# A minibinder at the arginine-rich face of a DUF2764 protein

An arginine projects from a helix of the target, a DUF2764 domain-containing protein from the PVC group of bacteria, with more arginines beside it and nonpolar patches on either side. A 65-residue, three-helix minibinder was modelled against this face. All structures and binding effects described here were computed, and none was measured.

Target sequence: MSYYYLVASLPALVLGENPPVAPESFRFSCIGVLNESDLRDLDLILAGRADQGASEFAQSWFAADAQLRNAVARQRGTRLGVEARGYQKDHPGFSVSIEKAVTDAFAKGHPLERELTLDRTRWQLLDELTLKEPFGLPAVLAFAVKLQLATRWAQLKDEEGLKRVEDLVGKMEAQG

Starting binder: MKKILKKMKSILENILEKGDEEEHYDLPILLKKVKEMMEDDSSEEEVEILREEVISEVIYSGKPN

Co-folded model of the target and the binder:
């Protein structure tokens, strides 16, 4: 199914900049355009349940993100001296590039830089998933995930609040 | 240091009770380590490393609850 006009109407997204559209407005644009099955996949992906999606995009995105998150768990386990083996989630396939990207992210000196690097990796993976149908469902669903990522980073501008939470956790011992 | 460990334990346990474990792959790892460190004399460096991982998982990554 081609969603040529919907895809052509989507604004550019830049990770680290405020998105030009709210997630709710984007979803509203999809209503009446996406067929029932594709809208269901959109909602599953937005809810973090791509594993339940019917489309090839949903399944491929689940597999890639599950591998990425498994690799993060292994890196944290190593840093903390805890075995990660019991906390790995099953997924199909394996990508050497995802493993390397996570290793590179953990070489960063600060957790914020690490998480940004991981989300940049996610961004690239999403772009790769659209190559088969650049004006089809993959382009729409990749936009949805990118919008979530960009929106999350925009909300981290309220992010002065993140420093207060970080200070609270880190300074509890000092004030006790 | 015990006060910050207790705070992190409380935060992680609360998320685990309300969250889906499938959305927080690392939460059990973090909670296990907090509990281990509460039983031992842990260095400030070790506590700082754990704090960085907790903030990264709880604040920067994963889906908000």
């Amino acid at each position: 199914m081609s969603y040529y006009y919907l895809v052509a109407s989507l604004p550019a997204l830049v990770l680290g900049e405020n998105p030009p559209v709210a997630p709710e407005s984007f979803r509203f644009s999809c209503i009446g355009v996406l067929n029932e099955s594709d809208l269901r996949d959109l909602d599953l992906i937005l809810a973090g349940r791509a594993d339940q999606g019917a489309s090839e995009f949903a399944q491929s995105w689940f597999a890639a993100d599950a591998q990425l998150r498994n690799a993060v768990a292994r890196q944290r386990g190593t840093r903390l001296g805890v075995e990660a083996r019991g906390y790995q989630k099953d997924h199909p396939g394996f990508s050497v590039s995802i493993e390397k990207a996570v290793t590179d992210a953990f070489a960063k000196g600060h957790p914020l830089e690490r998480e940004l690097t991981l989300d940049r990796t996610r961004w690239q993976l999403l772009d790769e998933l659209t190559l088969k149908e650049p004006f089809g469902l993959p382009a729409v669903l990749a936009f949805a995930v990118k919008l979530q990522l960009a929106t999350r980073w925009a909300q981290l501008k309220d992010e002065e609040g993140l420093k207060r939470v970080e200070d609270l956790v880190g300074k509890m011992e000092a004030q006790g | 240091m015990k006060k910050i460990l207790k705070k992190m334990k409380s935060i992680l346990e609360n998320i685990l009770e309300k969250g889906d474990e499938e959305e927080h792959y690392d939460l059990p790892i973090l909670l296990k380590k907090v509990k281990e460190m509460m039983e031992d004399d842990s260095s400030e460096e070790e506590v700082e490393i754990l704090r960085e991982e907790v903030i990264s998982e709880v604040i920067y990554s994963g889906k908000p609850n």

That arginine, target Arg76, formed salt bridges with binder Asp26, Glu53 and Glu57. Each variant was made by editing the best binder so far, the running best, and was compared with it.

## The arginine helix and the Met172 edge

The first variant changed lysine 33 to tyrosine. The lysine had lain against target Leu80 and Val82 and hydrogen-bonded to the Leu80 backbone. The edit was predicted to be harmless, but was not kept. In a shifted pose, tyrosine retained the nonpolar contacts without the bond, suggesting that the bond was dispensable.

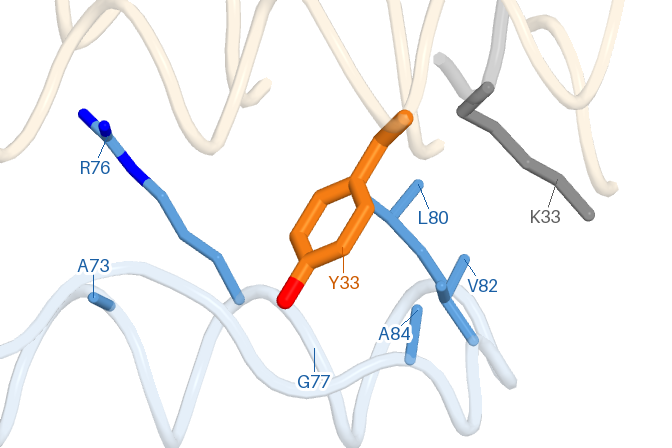
Lysine 33 to tyrosine near target Leu80 and Val82, with the old side chain gray, the new one orange and target residues blue. Throughout, dashed lines are the polar contacts of just the one model drawn; the text follows the consensus of the predictions, so the two can differ.

Isoleucine 4 to serine altered a residue resting on target Met172. This too was predicted to be harmless. Serine made no steady contact, so the original one probably contributed little.

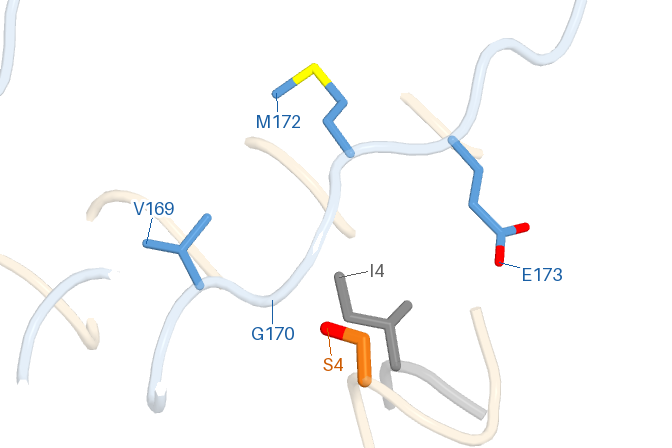
Isoleucine 4 to serine, with target Val169 and Met172.

Glutamate 53 to arginine reversed a charge that paired with target Arg76, Arg79 and Arg114, next to Leu80. It was predicted to impair binding severely, and no reliable pose emerged. The likely cause was a positive charge placed among arginines, trading attraction for repulsion.

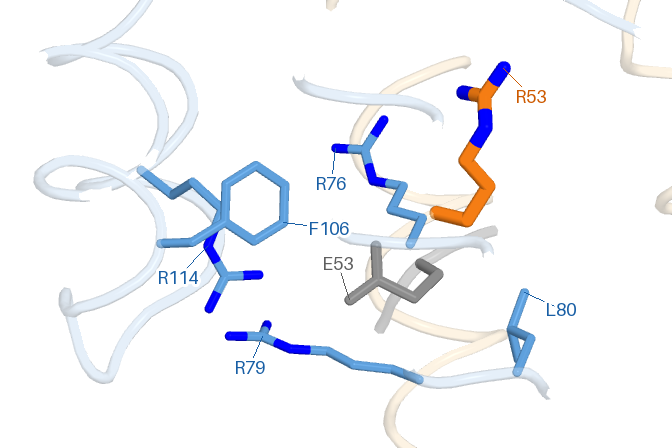
Glutamate 53 to arginine, with target Arg76, Arg79 and Arg114.

## The binder's first helix and loop

One variant combined lysine 3 to histidine, glutamate 21 to tyrosine and histidine 24 to tryptophan. Lys3 had grazed target Gly176, His24 had grazed Arg69, and Glu21 had no steady partner. Together the edits were predicted to be harmless. Only Trp24 reached the target, again faintly, so the rings apparently added little.

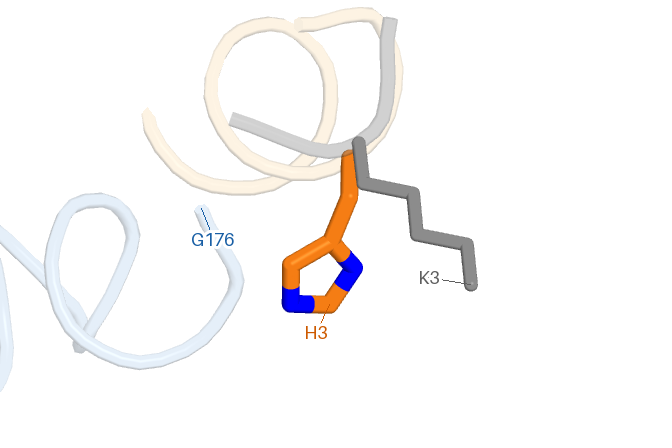
Lysine 3 to histidine, with target Gly176.

Glutamate 21 to aspartate shortened the same unpartnered side chain. Predicted binding was essentially unchanged, and the starting design remained the running best. Aspartate preserved the charge and likewise stayed clear of the target.

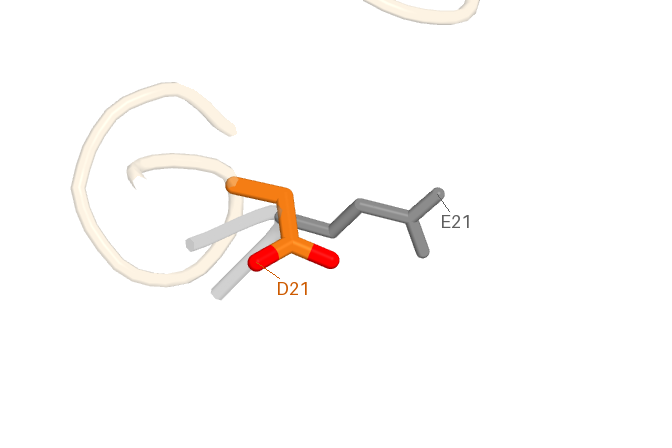
Glutamate 21 to aspartate, with no target residue near enough to draw.

## The surface around target Pro111 and Val165

Isoleucine 59 to tryptophan enlarged a residue that touched target Val165 and hydrogen-bonded through its backbone to Arg152. The edit was predicted to be harmless. The pose shifted and the ring met target Gly161, Leu162 and Val165, perhaps compensating for the bond, which was lost.

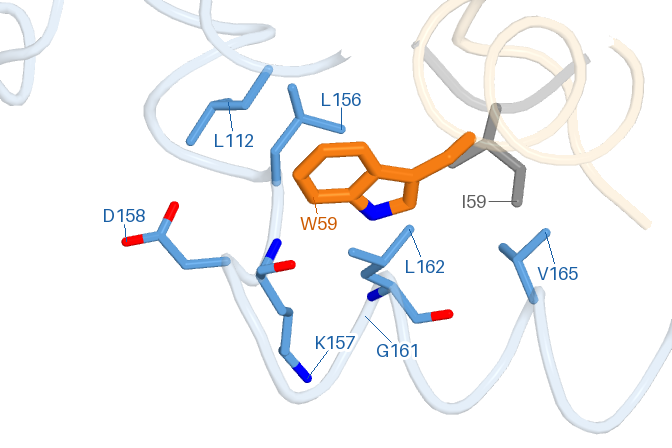
Isoleucine 59 to tryptophan, with target Gly161, Leu162 and Val165.

Isoleucine 55 to glutamine changed a third-helix residue with no steady target contact. It was predicted to improve binding greatly, and this variant became the running best. Glutamine lay against target Pro111 and Val169, while binder Tyr25 gained hydrogen bonds to Asn70 and contact with Tyr87. Because the pose shifted, the benefit may have come from reseating the binder more than from glutamine's own chemistry.

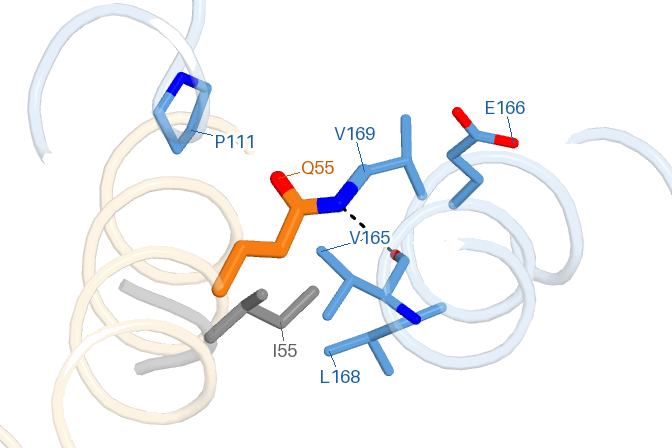
Isoleucine 55 to glutamine, with target Pro111 and Val169.

## The center and both flanks

Next came tyrosine 25 to asparagine, leucine 30 to isoleucine and glutamate 52 to tyrosine. Tyr25 had spanned target Arg69, Asn70 and Tyr87 through Lys89, Leu30 had touched Arg76, and Glu52 had paired with Arg79 beside Pro111. The set was predicted to be harmless and was left behind. Asn25 bonded to the target's Tyr87 backbone, Ile30 still met Arg76, and Tyr52 bonded to the backbone of Lys108 and His110. Gains and losses may have cancelled.

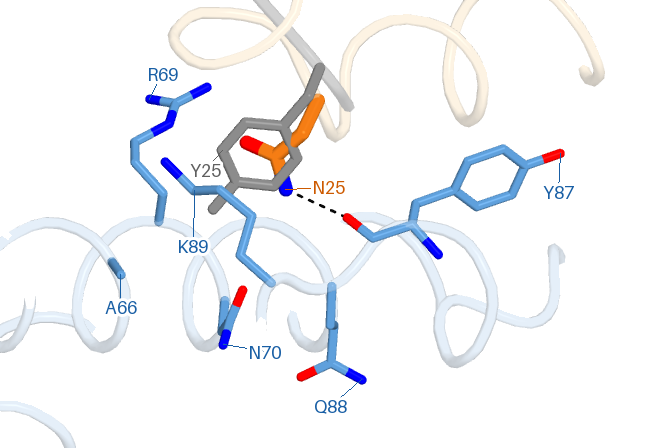
Tyrosine 25 to asparagine, with target Arg69, Asn70, Tyr87 and Lys89.

Another variant joined isoleucine 4 to lysine, glutamate 21 to proline and lysine 33 to alanine. Ile4 had touched target Met172, Glu21 had no partner, and Lys33 had engaged Leu80 and Val82. The combination was predicted to be helpful and became the running best. Lys4 still met Met172, Ala33 retained only Leu80, and binder Asp20 gained a salt bridge to target Arg49. Pro21 made no steady contact but might have stiffened the loop, although this variant could not apportion credit.

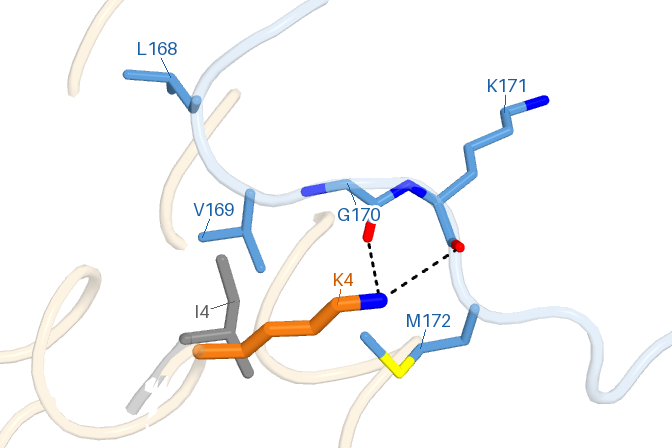
Isoleucine 4 to lysine, with target Lys171 and Met172.

Methionine 8 to phenylalanine, proline 28 to phenylalanine and proline 64 to valine followed. Met8 had no steady partner, Pro28 had rested on target Tyr87, and Pro64 on Leu156 and Val165. These edits were predicted to impair binding. Phe8 brushed target Val169 and Phe28 stayed on Tyr87, but Val64 lost contact. That loss, or greater backbone freedom without the prolines, may have been responsible.

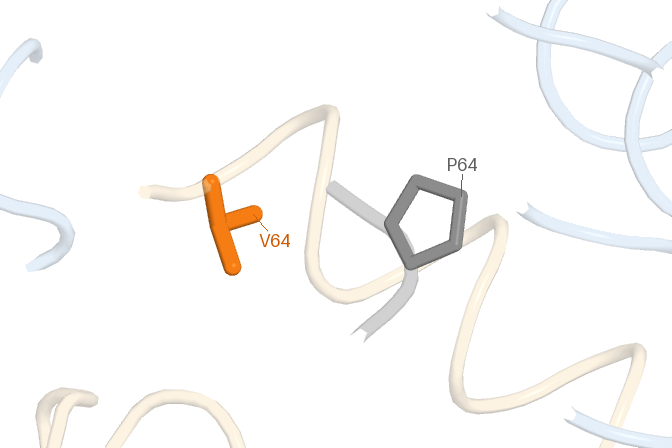
Proline 64 to valine, with the old binder laid onto the new pose and no target residue near enough to draw.

Glutamate 22 to arginine, aspartate 26 to alanine and glutamate 53 to phenylalanine were tried together. Glu22 had paired with target Lys89, Asp26 with Arg69 and Arg76, and Glu53 with Arg76, Arg79 and Arg114. The variant was predicted to be very harmful. Arg22 only grazed Arg69, Ala26 made a backbone bond to Arg76, and Phe53 lay among the arginines and target Phe106. These contacts evidently could not replace the salt bridges, though no single edit could be blamed.

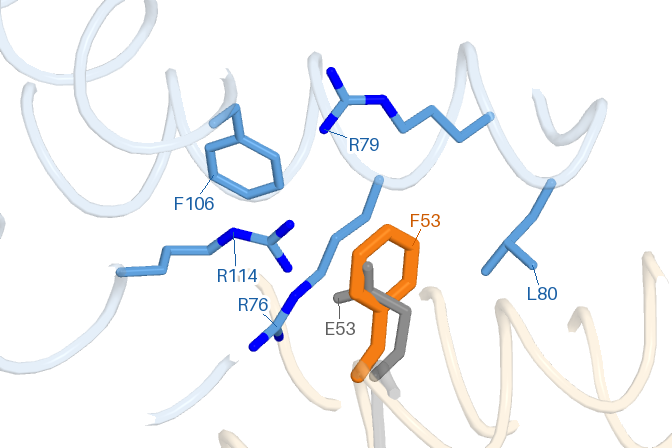
Glutamate 53 to phenylalanine, with target Arg76, Arg79, Phe106 and Arg114.

Lysine 4 to isoleucine, alanine 33 to lysine and glutamine 55 to isoleucine restored starting residues at positions touching target Met172, Leu80 and Pro111, respectively. The reversal was predicted to be harmless, and the running best stood. Ile4 met Lys171 and Met172, Lys33 recovered its bond to Leu80, and Ile55 now reached Pro111 and Val169. Only Pro21 distinguished this variant from the start, suggesting that the proline helped and that, with it present, glutamine was not essential.

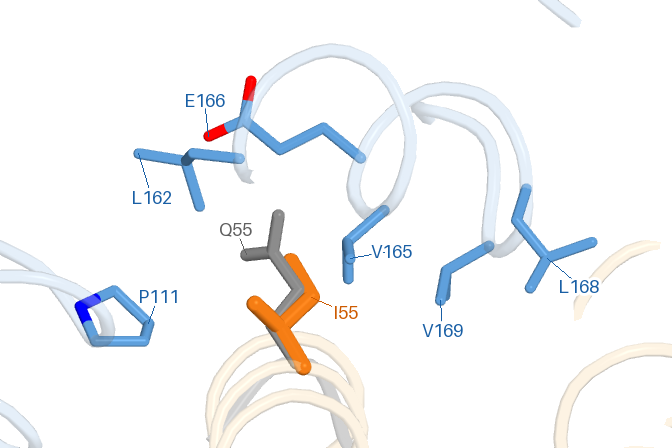
Glutamine 55 to isoleucine, with target Pro111 and Val169.

## The rim of the interface

Isoleucine 49 to lysine replaced a side chain leaning on target Arg79. The edit was predicted to be harmless. Lysine only skimmed Arg79 and Leu80, and could presumably keep its charge in solvent.

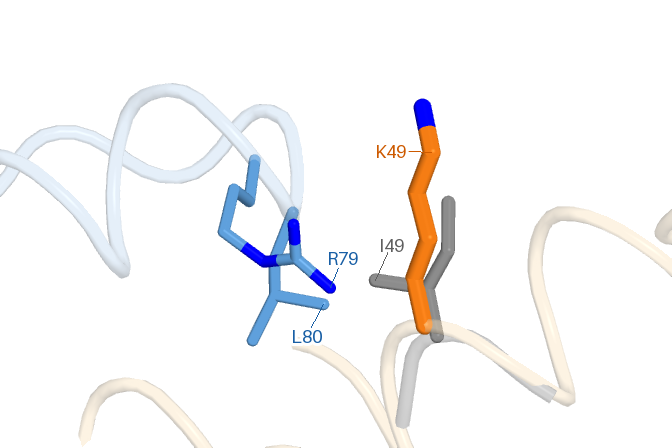
Isoleucine 49 to lysine, with target Arg79 and Leu80.

Proline 64 to phenylalanine revisited the contact with target Leu156 and Val165. Predicted binding hardly moved. Phenylalanine held both contacts, reached Gln155 and Gly161, and bonded through its backbone to Arg164. Proline itself was thus unnecessary here, and covering the patch may have been enough.

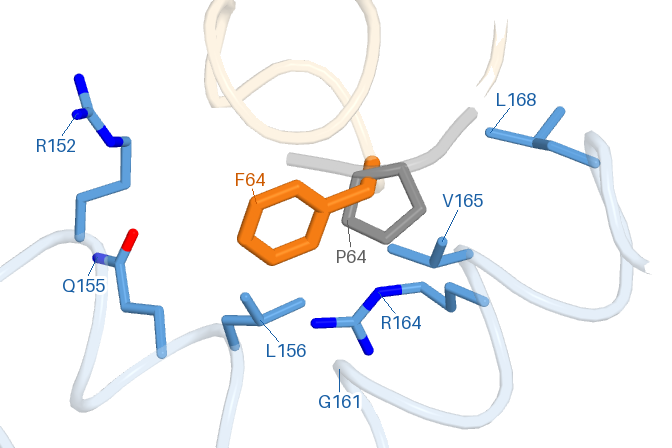
Proline 64 to phenylalanine, with target Leu156, Arg164 and Val165.

Glutamate 22 to asparagine neutralized a residue that touched target Arg49 and held Lys89 by a salt bridge and a backbone bond. This was predicted to be harmless. Only the salt bridge disappeared from that position, implying that it mattered little.

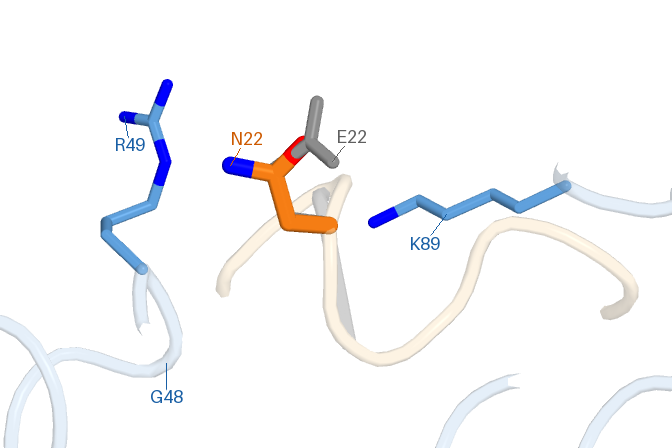
Glutamate 22 to asparagine, with target Arg49 and Lys89.

Lysine 4 to arginine was combined with glutamate 48 to tryptophan and asparagine 65 to methionine. Lys4 had touched target Met172, Glu48 had no steady partner, and Asn65 had brushed Arg164. The set was predicted to impair binding sharply. Trp48 met target Leu112, Arg4 and Met65 made no steady contact, and binder Tyr25 lost a bond to Asn70. The contacts did not explain so large a decline.

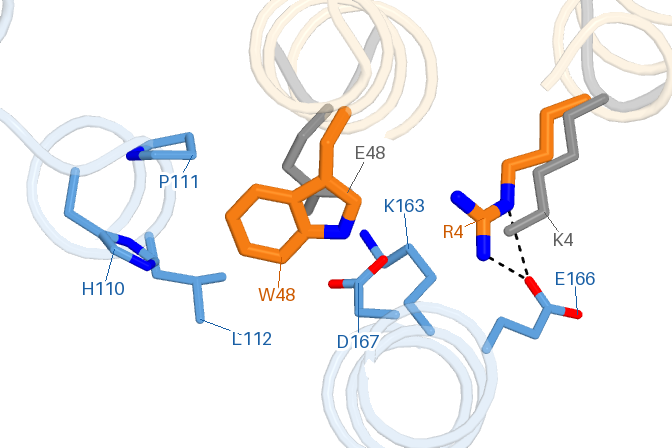
Lysine 4 to arginine and glutamate 48 to tryptophan, with target Pro111, Leu112 and Glu166, and the old binder laid onto the new pose.

Aspartate 20 to leucine removed the charge paired with target Arg49. The edit was predicted to be harmless and was not adopted. Leucine settled against target Ala47, so this peripheral salt bridge also seemed replaceable.

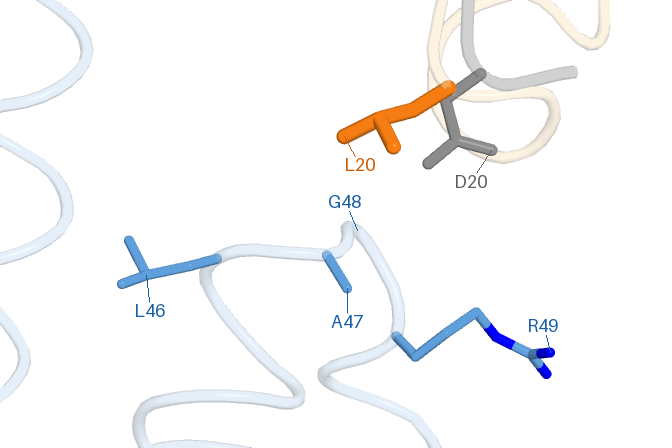
Aspartate 20 to leucine, with target Ala47 and Arg49.

## The interface as a whole

The best design carried isoleucine 4 to lysine, glutamate 21 to proline, lysine 33 to alanine and isoleucine 55 to glutamine. It was predicted to bind far better than the start, with a confidently modelled interface.

Final binder: MKKKLKKMKSILENILEKGDPEEHYDLPILLKAVKEMMEDDSSEEEVEILREEVQSEVIYSGKPN

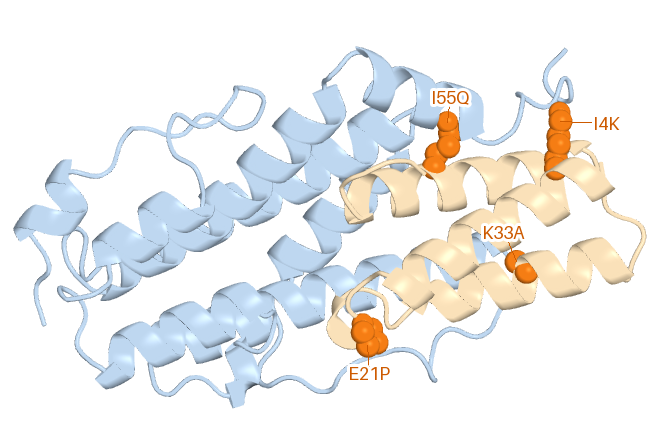
The final complex, with the target pale blue, the binder pale orange and side chains differing from the start as orange spheres.

The predictions favored an acidic center facing the target's arginines. The clearest case was binder Glu53, supported by Asp26 and Glu57, although neither of those was edited alone. On the flanks, the models placed nonpolar binder residues on nonpolar surfaces: Pro28 and Ile29 at target Tyr87, and Val58, Ile59 and Pro64 around Val165. Proline at binder position 21 and glutamine at 55 appeared to offer alternative routes to better predicted binding, while positions 20, 22, 33 and 49 tolerated quite different side chains.

The predictions argued most strongly against a positive charge at position 53 and against stripping several acids from the interface together. They also cautioned against the combinations that introduced Val64 and Trp48, and gave no reward for aromatic bulk alone.